# Minibinder design against methionine–tRNA ligase from Nitrososphaeria

The target was methionine–tRNA ligase from Nitrososphaeria, an enzyme that attaches methionine to its tRNA; the sequence used may be just one domain of it.

Target sequence: MSKEVPFEEFSRLDIRIGKIVDAQQIAGSKKLIKLTIDIGGVMKTSVAGIGDNYKPDQLSSKLVAIVTNLKPRKVFGIESEVMILAALDGPNVSILQPDKQVSAGSKVT

Starting minibinder, 76 residues: SALLEKLEEIAENMDGIYDDFFEFILERAKSGNLEEALKFAELLREATKGDDEPENIEAYEAASEMVALIRELMAQ

The two are predicted to dock like this:
């Protein structure tokens, strides 16, 4: 059971729309994909476990919701700077996208 | 073999962001592709070396143990 979170705590997250400009599978991993994401003129790296549901060539140019202000962590020696948001439905992973076209860097609330 | 059982135990005990990497190394070793298993165990060891994040420390140690076991398998 999840506990309630005050709006102030939620609002500390910086969530934006990014555009995936490059995707590369990490050798030796079925699920880990290195993403380069444009956040309105700034390029950031994410390492995401979506490879069971997406091949790298399917991801290029897609928009995705991302959290930009988590502490970076290294995954396989790669600094993962932002986290993409995805829905998890058993084995299915689906990245979250805006319903209508918006610019890279658009804020999510 | 006893060495393969030790590799399997290591892979099964690894949770988190590298779990599928350890499974890949194990699968290559079990299929007789020891050079490839060694290559990826060494890559994971080097990629996690010197990092102070707990998950990377754990992965470094597990990958280092796998390197030693795979080298022992190759020497048999």
């Amino acid at each position: 059971m999840s506990k309630e979170v005050p709006f102030e705590e939620f609002s500390r997250l910086d969530i934006r729309i990014g555009k995936i400009v490059d995707a590369q599978q990490i050798a030796g991993s079925k699920k880990l994909i290195k993403l380069t994401i444009d956040i309105g003129g700034v390029m950031k790296t994410s390492v995401a476990g979506i490879g069971d549901n997406y091949k790298p060539d399917q991801l290029s140019s897609k928009l995705v919701a991302i959290v930009t202000n988590l502490k970076p962590r290294k995954v396989f020696g790669i600094e993962s700077e932002v986290m993409i948001l995805a829905a998890l439905d058993g084995p299915n992973v689906s990245i979250l996208q805006p319903d209508k076209q918006v610019s890279a860097g658009s804020k999510v609330t | 073999s006893a060495l393969l059982e030790k590799l399997e135990e290591i892979a099964e005990n690894m949770d988190g962001i590298y779990d599928d990497f350890f499974e890949f190394i194990l699968e290559r070793a079990k299929s007789g592709n020891l050079e490839e298993a060694l290559k990826f165990a060494e890559l994971l060891r080097e990629a996690t070396k010197g990092d102070d994040e707990p998950e990377n420390i754990e992965a470094y140690e597990a990958a280092s143990e796998m390197v030693a076991l795979i080298r022992e398998l190759m020497a048999q």

The site comprised two stretches of the target. One ran through the loop from Ile26 to Lys31 and into a strand at Leu32. The other was the strand of Arg73, Lys74 and Val75, followed by Phe76 and Gly77 in a loop.

Every structure and effect on binding described here came from computation, and none from experiment. Each trial mutated the best design so far, called the template, and was compared with it.

## Helices 2 and 3 and neighbouring positions

Trial 1 made the mutation A47W in the binder's helix 3. Ala47 had rested against the target's Phe76 and formed a backbone-to-backbone hydrogen bond with Gly77. The mutation was predicted to weaken binding greatly, and the starting design remained the template. The variant could not be placed reliably on the target, so its contacts were unknown. Where two backbones approach this closely, there was probably no room for an indole ring.

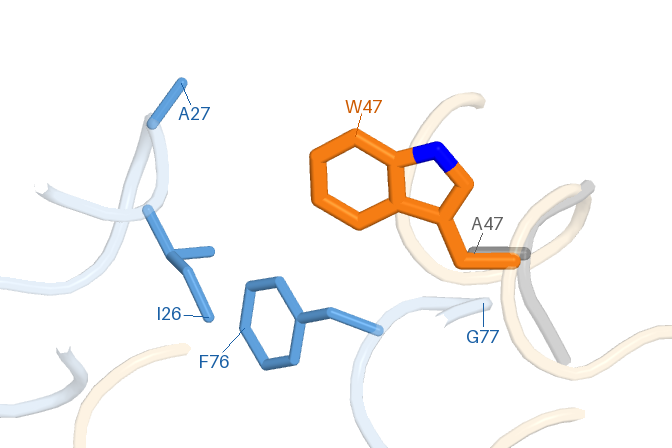
A47W near target Phe76 and Gly77, with the old side chain in gray, the new one in orange and target residues in blue. Dashes in these pictures mark polar contacts in a single prediction; the text follows the consensus of the predictions, so the two can differ.

Trial 2 tested D20Y in helix 2. Asp20 had lain against the target's Ser29 and Lys31, hydrogen bonding to Ser29 and to the backbone of Lys30 and Lys31. A large loss of binding was predicted, and no dependable binding pose emerged. A short carboxylate is well suited to accepting hydrogen bonds from the backbone of a loop, a role that a bulky, neutral tyrosine was unlikely to fill.

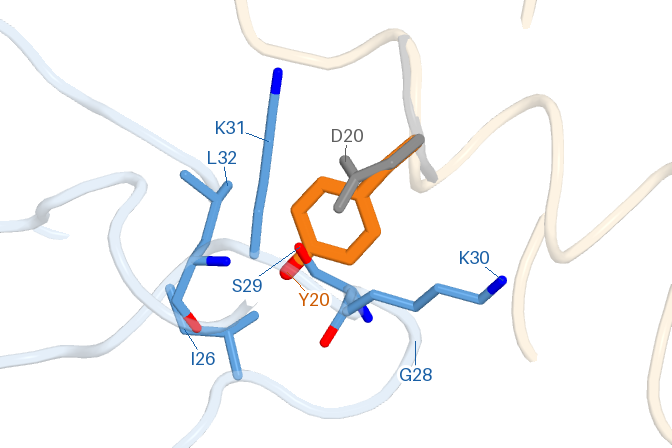
D20Y, laid onto the template's pose, near target Ser29, Lys30 and Lys31.

Trial 3 replaced four binder aromatics with Y18K, F21Y, F24L and F40W. Tyr18 had touched the target's Val75 and Phe76 and hydrogen bonded to the Phe76 backbone. Phe21 had met Gly28 and Phe76, Phe24 had met Gly28, and Phe40 had covered Ala27 and Gly28. Together the mutations were predicted to weaken binding severely. The modelled complex was too uncertain to read. Reshaping so much nonpolar surface may have spoiled the fit, but no single mutation could be blamed.

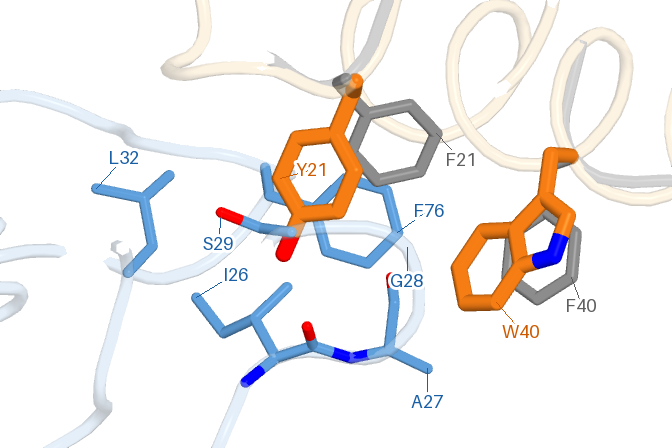
F21Y and F40W, laid onto the template's pose, near target Ala27, Gly28 and Phe76.

Trial 4 combined D19Q, F21L, L43F and D51N. The binder's Asp19 had formed a salt bridge with the target's Lys31, Phe21 and Leu43 had both contacted Phe76, and Asp51 had only grazed Lys74. Predicted binding was much weaker, with no trustworthy placement of the binder. The set removed two negative charges facing lysines and altered two side chains around Phe76, and either kind of change could have contributed.

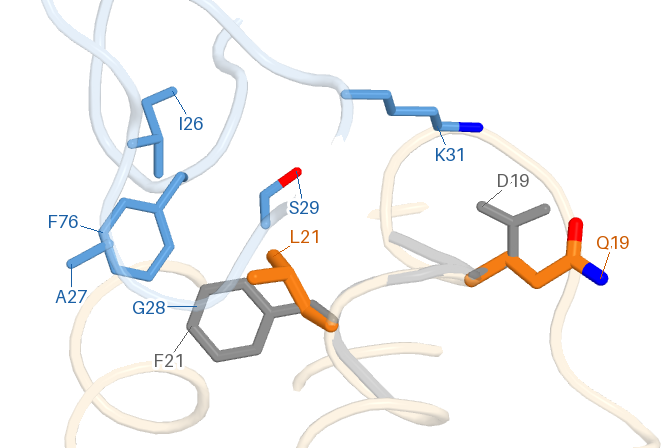
F21L and D19Q, laid onto the template's pose, near target Gly28, Lys31 and Phe76.

Trial 5 introduced I17L, D20G, D51W and N56W. Ile17, in a binder loop, had leaned on the target's Val75, while Asp20 had held the loop from Ser29 to Lys31. Asp51 had brushed Lys74, and Asn56 in helix 4 had hydrogen bonded to the backbone of that lysine. The combination was predicted to weaken binding sharply and left the pose unresolved. Losing the hydrogen-bonding side chains of Asp20 and Asn56 was a plausible cause, although this trial could not separate the mutations.

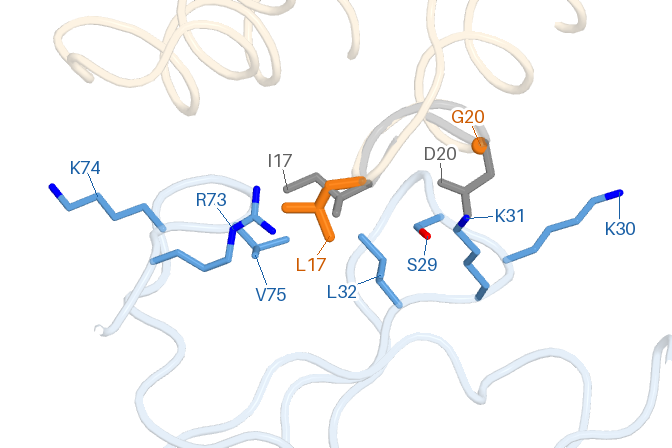
I17L and D20G, laid onto the template's pose, near target Ser29, Lys31 and Val75.

## The binder loop near Arg73

Trial 6 shortened an acidic side chain with E53D. Glu53, in the loop before helix 4, had made no lasting contact with the target. The mutation was predicted to strengthen binding, and this design became the template. Asp53 lay against the target's Arg73 and formed a salt bridge with it, while the binder's Leu43 largely lost touch with Phe76. Since the charge was unchanged, the benefit probably came from geometry: aspartate has one fewer methylene and may have held its carboxylate more steadily beside the arginine.

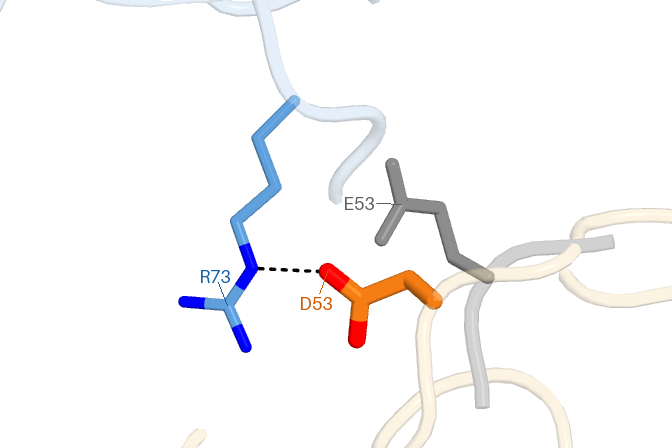
E53D beside target Arg73.

## The surfaces facing Phe76 and Lys31

Trial 7 made F21M in helix 2, where Phe21 was by then touching the target's Gly28, Ser29 and Phe76. Stronger binding was predicted, so Met21 joined Asp53 in the template. The methionine kept the contacts with Ser29 and Phe76 but not Gly28, and the binder's Phe40 now reached Phe76 as well. A slimmer, flexible side chain may have allowed the neighbouring nonpolar groups to settle more closely around the target's ring.

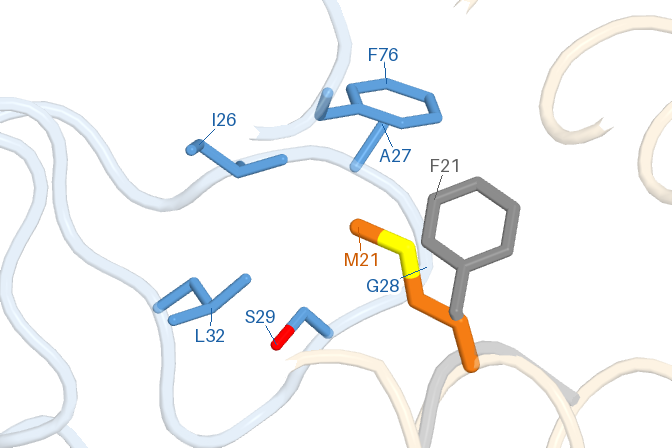
F21M near target Gly28, Ser29 and Phe76.

Trial 8 placed G16Y in the loop before helix 2. The backbone of Gly16 had hydrogen bonded to the target's Lys31. This mutation was predicted to weaken binding and was not kept. Tyr16 preserved the hydrogen bond and also lay against Lys31, but the binder's Ile17 lost its contact with Val75. Glycine permits backbone angles that other residues resist, so replacing it may have shifted the loop, costing more than the added contact was worth.

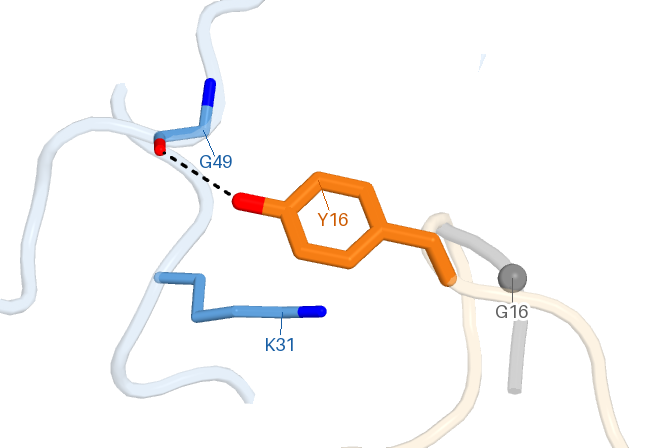
G16Y near target Lys31 and Gly49.

Trial 9 tested A47V, with Ala47 still touching the target's Phe76 and hydrogen bonding through its backbone to Gly77. Predicted binding was essentially unchanged, and the template retained alanine. Val47 stayed against Phe76, though the bond to Gly77 disappeared. Set beside the tryptophan of trial 1, this suggested that the position had room for a little extra nonpolar bulk but not for a large ring.

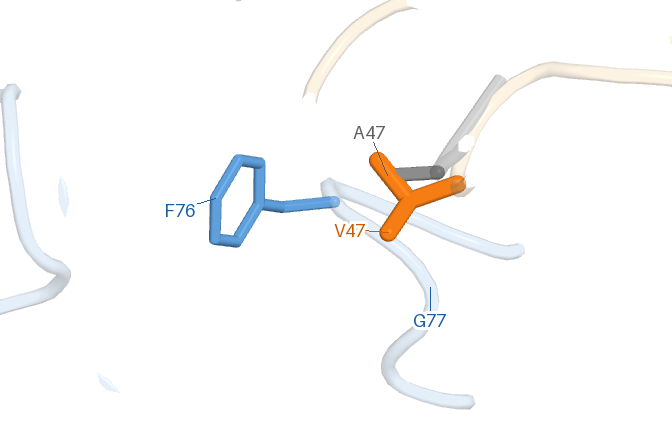
A47V beside target Phe76 and Gly77.

Trial 10 made M21Y, replacing the methionine that contacted the target's Ser29 and Phe76. The tyrosine was predicted to weaken binding substantially. It touched Gly28, Ser29 and Phe76, but elsewhere the binder's Tyr18 lost Val75, Phe40 lost Phe76, and Ala47 lost its hydrogen bond to Gly77. Because phenylalanine had been workable here, the ring alone was an insufficient explanation. The added hydroxyl probably brought too much length or polarity into a crowded, nonpolar space.

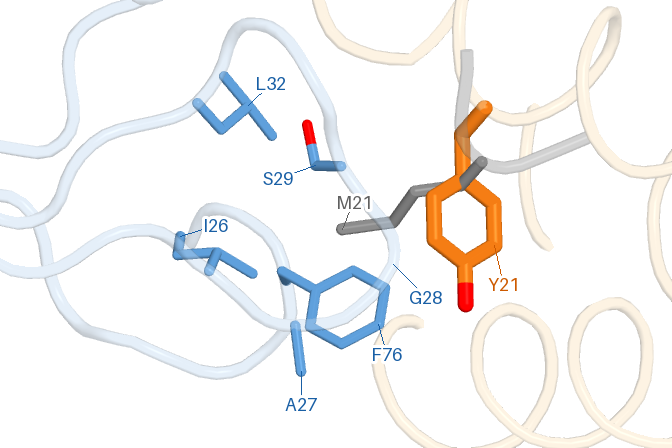
M21Y near target Gly28, Ser29 and Phe76.

Trial 11 reversed a charge with D20K, at the aspartate that hydrogen bonded to the target's Ser29 and the backbone of Lys30 and Lys31. The prediction was for far weaker binding. Lys20 still touched Lys31 but made none of those hydrogen bonds. Its amine could not serve as an acceptor and was probably repelled by the target's lysines. Together with D20Y, this pointed to a need for a compact hydrogen-bond acceptor, preferably a negatively charged one.

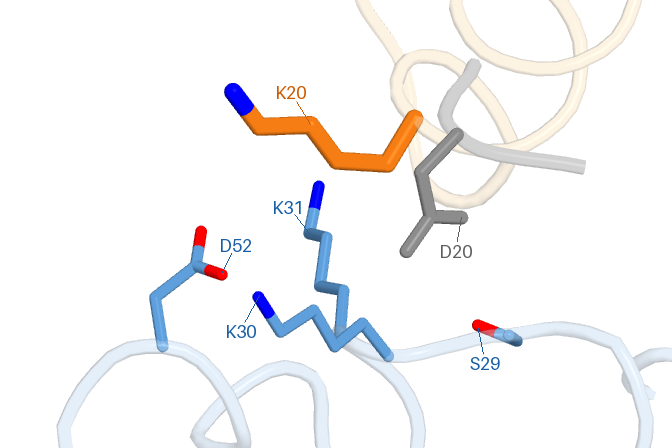
D20K near target Ser29, Lys30 and Lys31.

## Helix 3 and positions outside the interface

Trial 12 combined E8A, L43T, A59G and E65K. Leu43 in helix 3 had only a marginal contact with the target's Phe76. Glu8 in helix 1, and Ala59 and Glu65 in helix 4, had no consistent contact with the target. The set was predicted to strengthen binding, and all four mutations entered the template.

Thr43 rested against Phe76, while the other three positions stayed out of contact. The binder lost both the hydrogen bond from Ala47 to Gly77 and a salt bridge between its Glu55 and the target's Arg73, so neither appeared essential. Threonine's methyl group may have suited Phe76, but the other mutations could have acted through the binder's shape or overall charge, and the gain could not be assigned to any one of them.

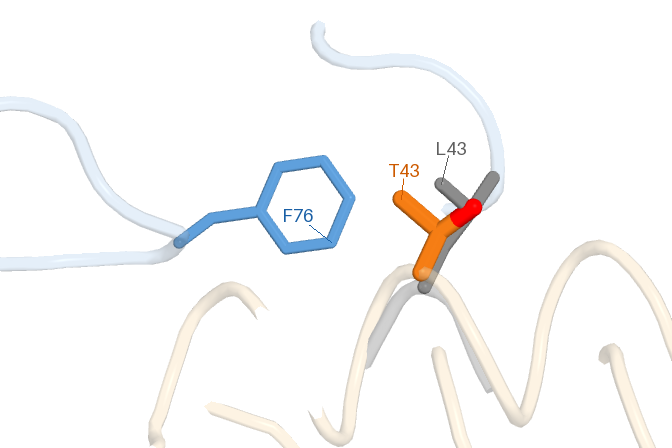
L43T beside target Phe76.

## The edge along Lys74 and Val75

Trial 13 introduced I17A, D19Q, A47N and N56Y. The binder's Ile17 had contacted the target's Val75, Asp19 had paired with Lys31, Ala47 had touched Phe76, and Asn56 had hydrogen bonded to the Lys74 backbone. These mutations were predicted to weaken binding drastically, and no convincing complex was obtained. Nonpolar contacts, a charge pair and a hydrogen bond were all put at risk together, leaving their separate costs unknown.

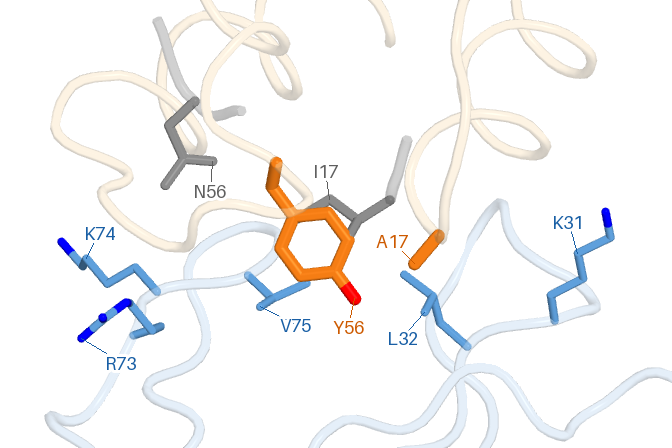
I17A and N56Y near target Lys31, Lys74 and Val75.

Trial 14 tested N56W alone, replacing the amide that bonded to the backbone of the target's Lys74. Binding was predicted to weaken greatly, and the binder's position became uncertain. Tryptophan probably could not reproduce the hydrogen bond in the available space. This mutation might therefore have been enough to account for the result of trial 5.

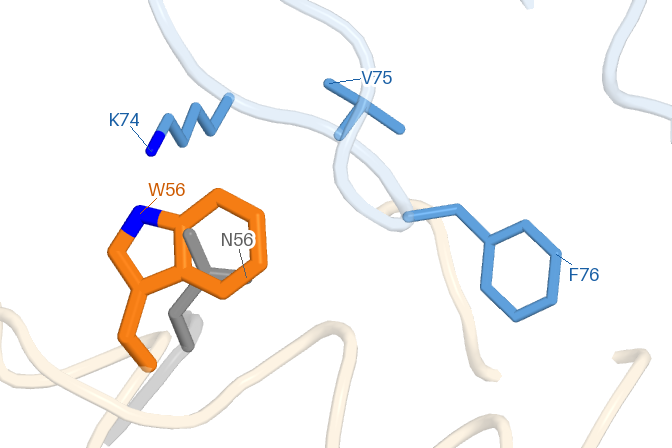
N56W, laid onto the template's pose, near target Lys74, Val75 and Phe76.

Trial 15 put N56M at the same helix 4 position opposite the target's Lys74. Methionine was predicted to weaken binding by a wide margin, again without a reliable pose. Since a slender, flexible side chain also fared badly, bulk seemed unlikely to be the whole explanation. Both substitutions removed a short amide able to pair with the exposed backbone of the target's strand.

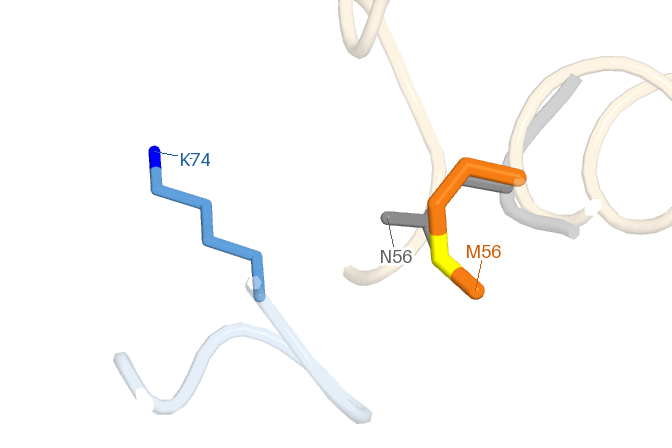
N56M, laid onto the template's pose, beside target Lys74.

## The surface over Ala27 and Gly28

Trial 16 made F40I in helix 3, where Phe40 had spanned the target's Ala27, Gly28 and Phe76. A steep drop in binding was predicted. Ile40 had no stable contact with the target. The binder's Met21 gained a contact with Gly28 and Ala47 recovered its hydrogen bond to Gly77, but these did not compensate. Isoleucine, though nonpolar, probably lacked the reach and flat face needed to cover both stretches of the site.

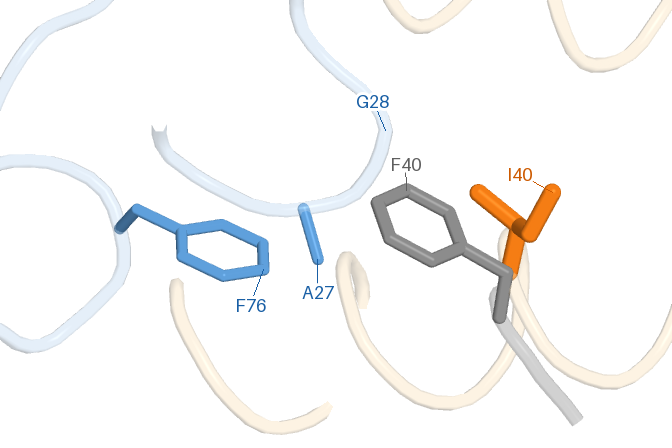
F40I near target Ala27, Gly28 and Phe76.

Trial 17 combined D20Q, M21A, F40H and N56W. The binder's Asp20 had bonded to the target loop from Ser29 to Lys31, Met21 had touched Ser29 and Phe76, Phe40 had covered Ala27, Gly28 and Phe76, and Asn56 had bonded to Lys74. The set was predicted to weaken binding heavily and gave no credible pose. N56W had done as much by itself, so little could be learned about the other three mutations.

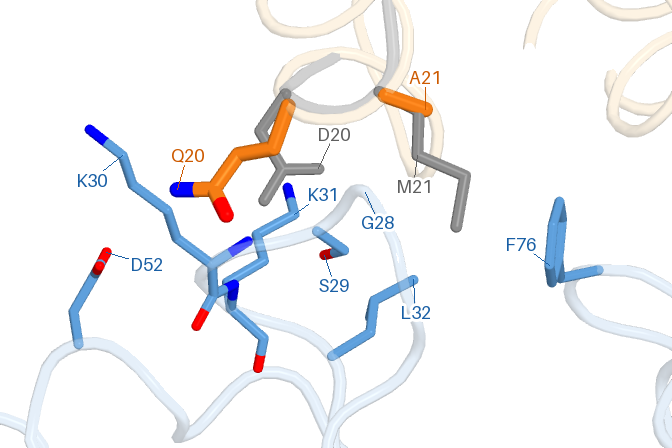
D20Q and M21A, laid onto the template's pose, near target Ser29, Lys31 and Phe76.

## The whole interface

The best design was the template from trial 12, carrying E8A, F21M, L43T, E53D, A59G and E65K. It was predicted to bind far more strongly than the starting design, and its interface was modelled with confidence.

Final sequence: SALLEKLAEIAENMDGIYDDMFEFILERAKSGNLEEALKFAETLREATKGDDDPENIEGYEAASKMVALIRELMAQ

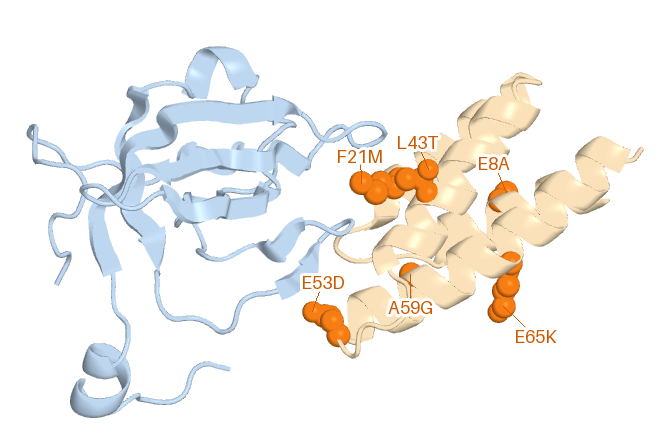
The final complex, with the target in pale blue, the binder in pale orange and side chains that differ from the start as orange spheres.

The predictions favored a closely fitted, largely nonpolar surface around the target's Phe76, formed by the binder's Tyr18, Met21, Phe40, Thr43, Leu44 and Ala47. Position 21 did best with flexible methionine, position 40 preferred phenylalanine to isoleucine, and position 47 accepted the small side chains of alanine or valine. Ile17 against the target's Val75 and Phe24 against Gly28 extended this surface, although neither was mutated alone.

Around it, the predictions favored short polar side chains: Asp20 for the target loop from Ser29 to Lys31, Asn56 for the Lys74 backbone and Asp53 for Arg73. The binder's Asp19 also paired with Lys31, and Gly16 was preferred to tyrosine in the nearby loop. The changes to avoid, on these predictions, were large rings at binder positions 16, 20, 47 and 56, tyrosine at 21, a positive charge at 20, and loss of the ring at 40 or the amide at 56.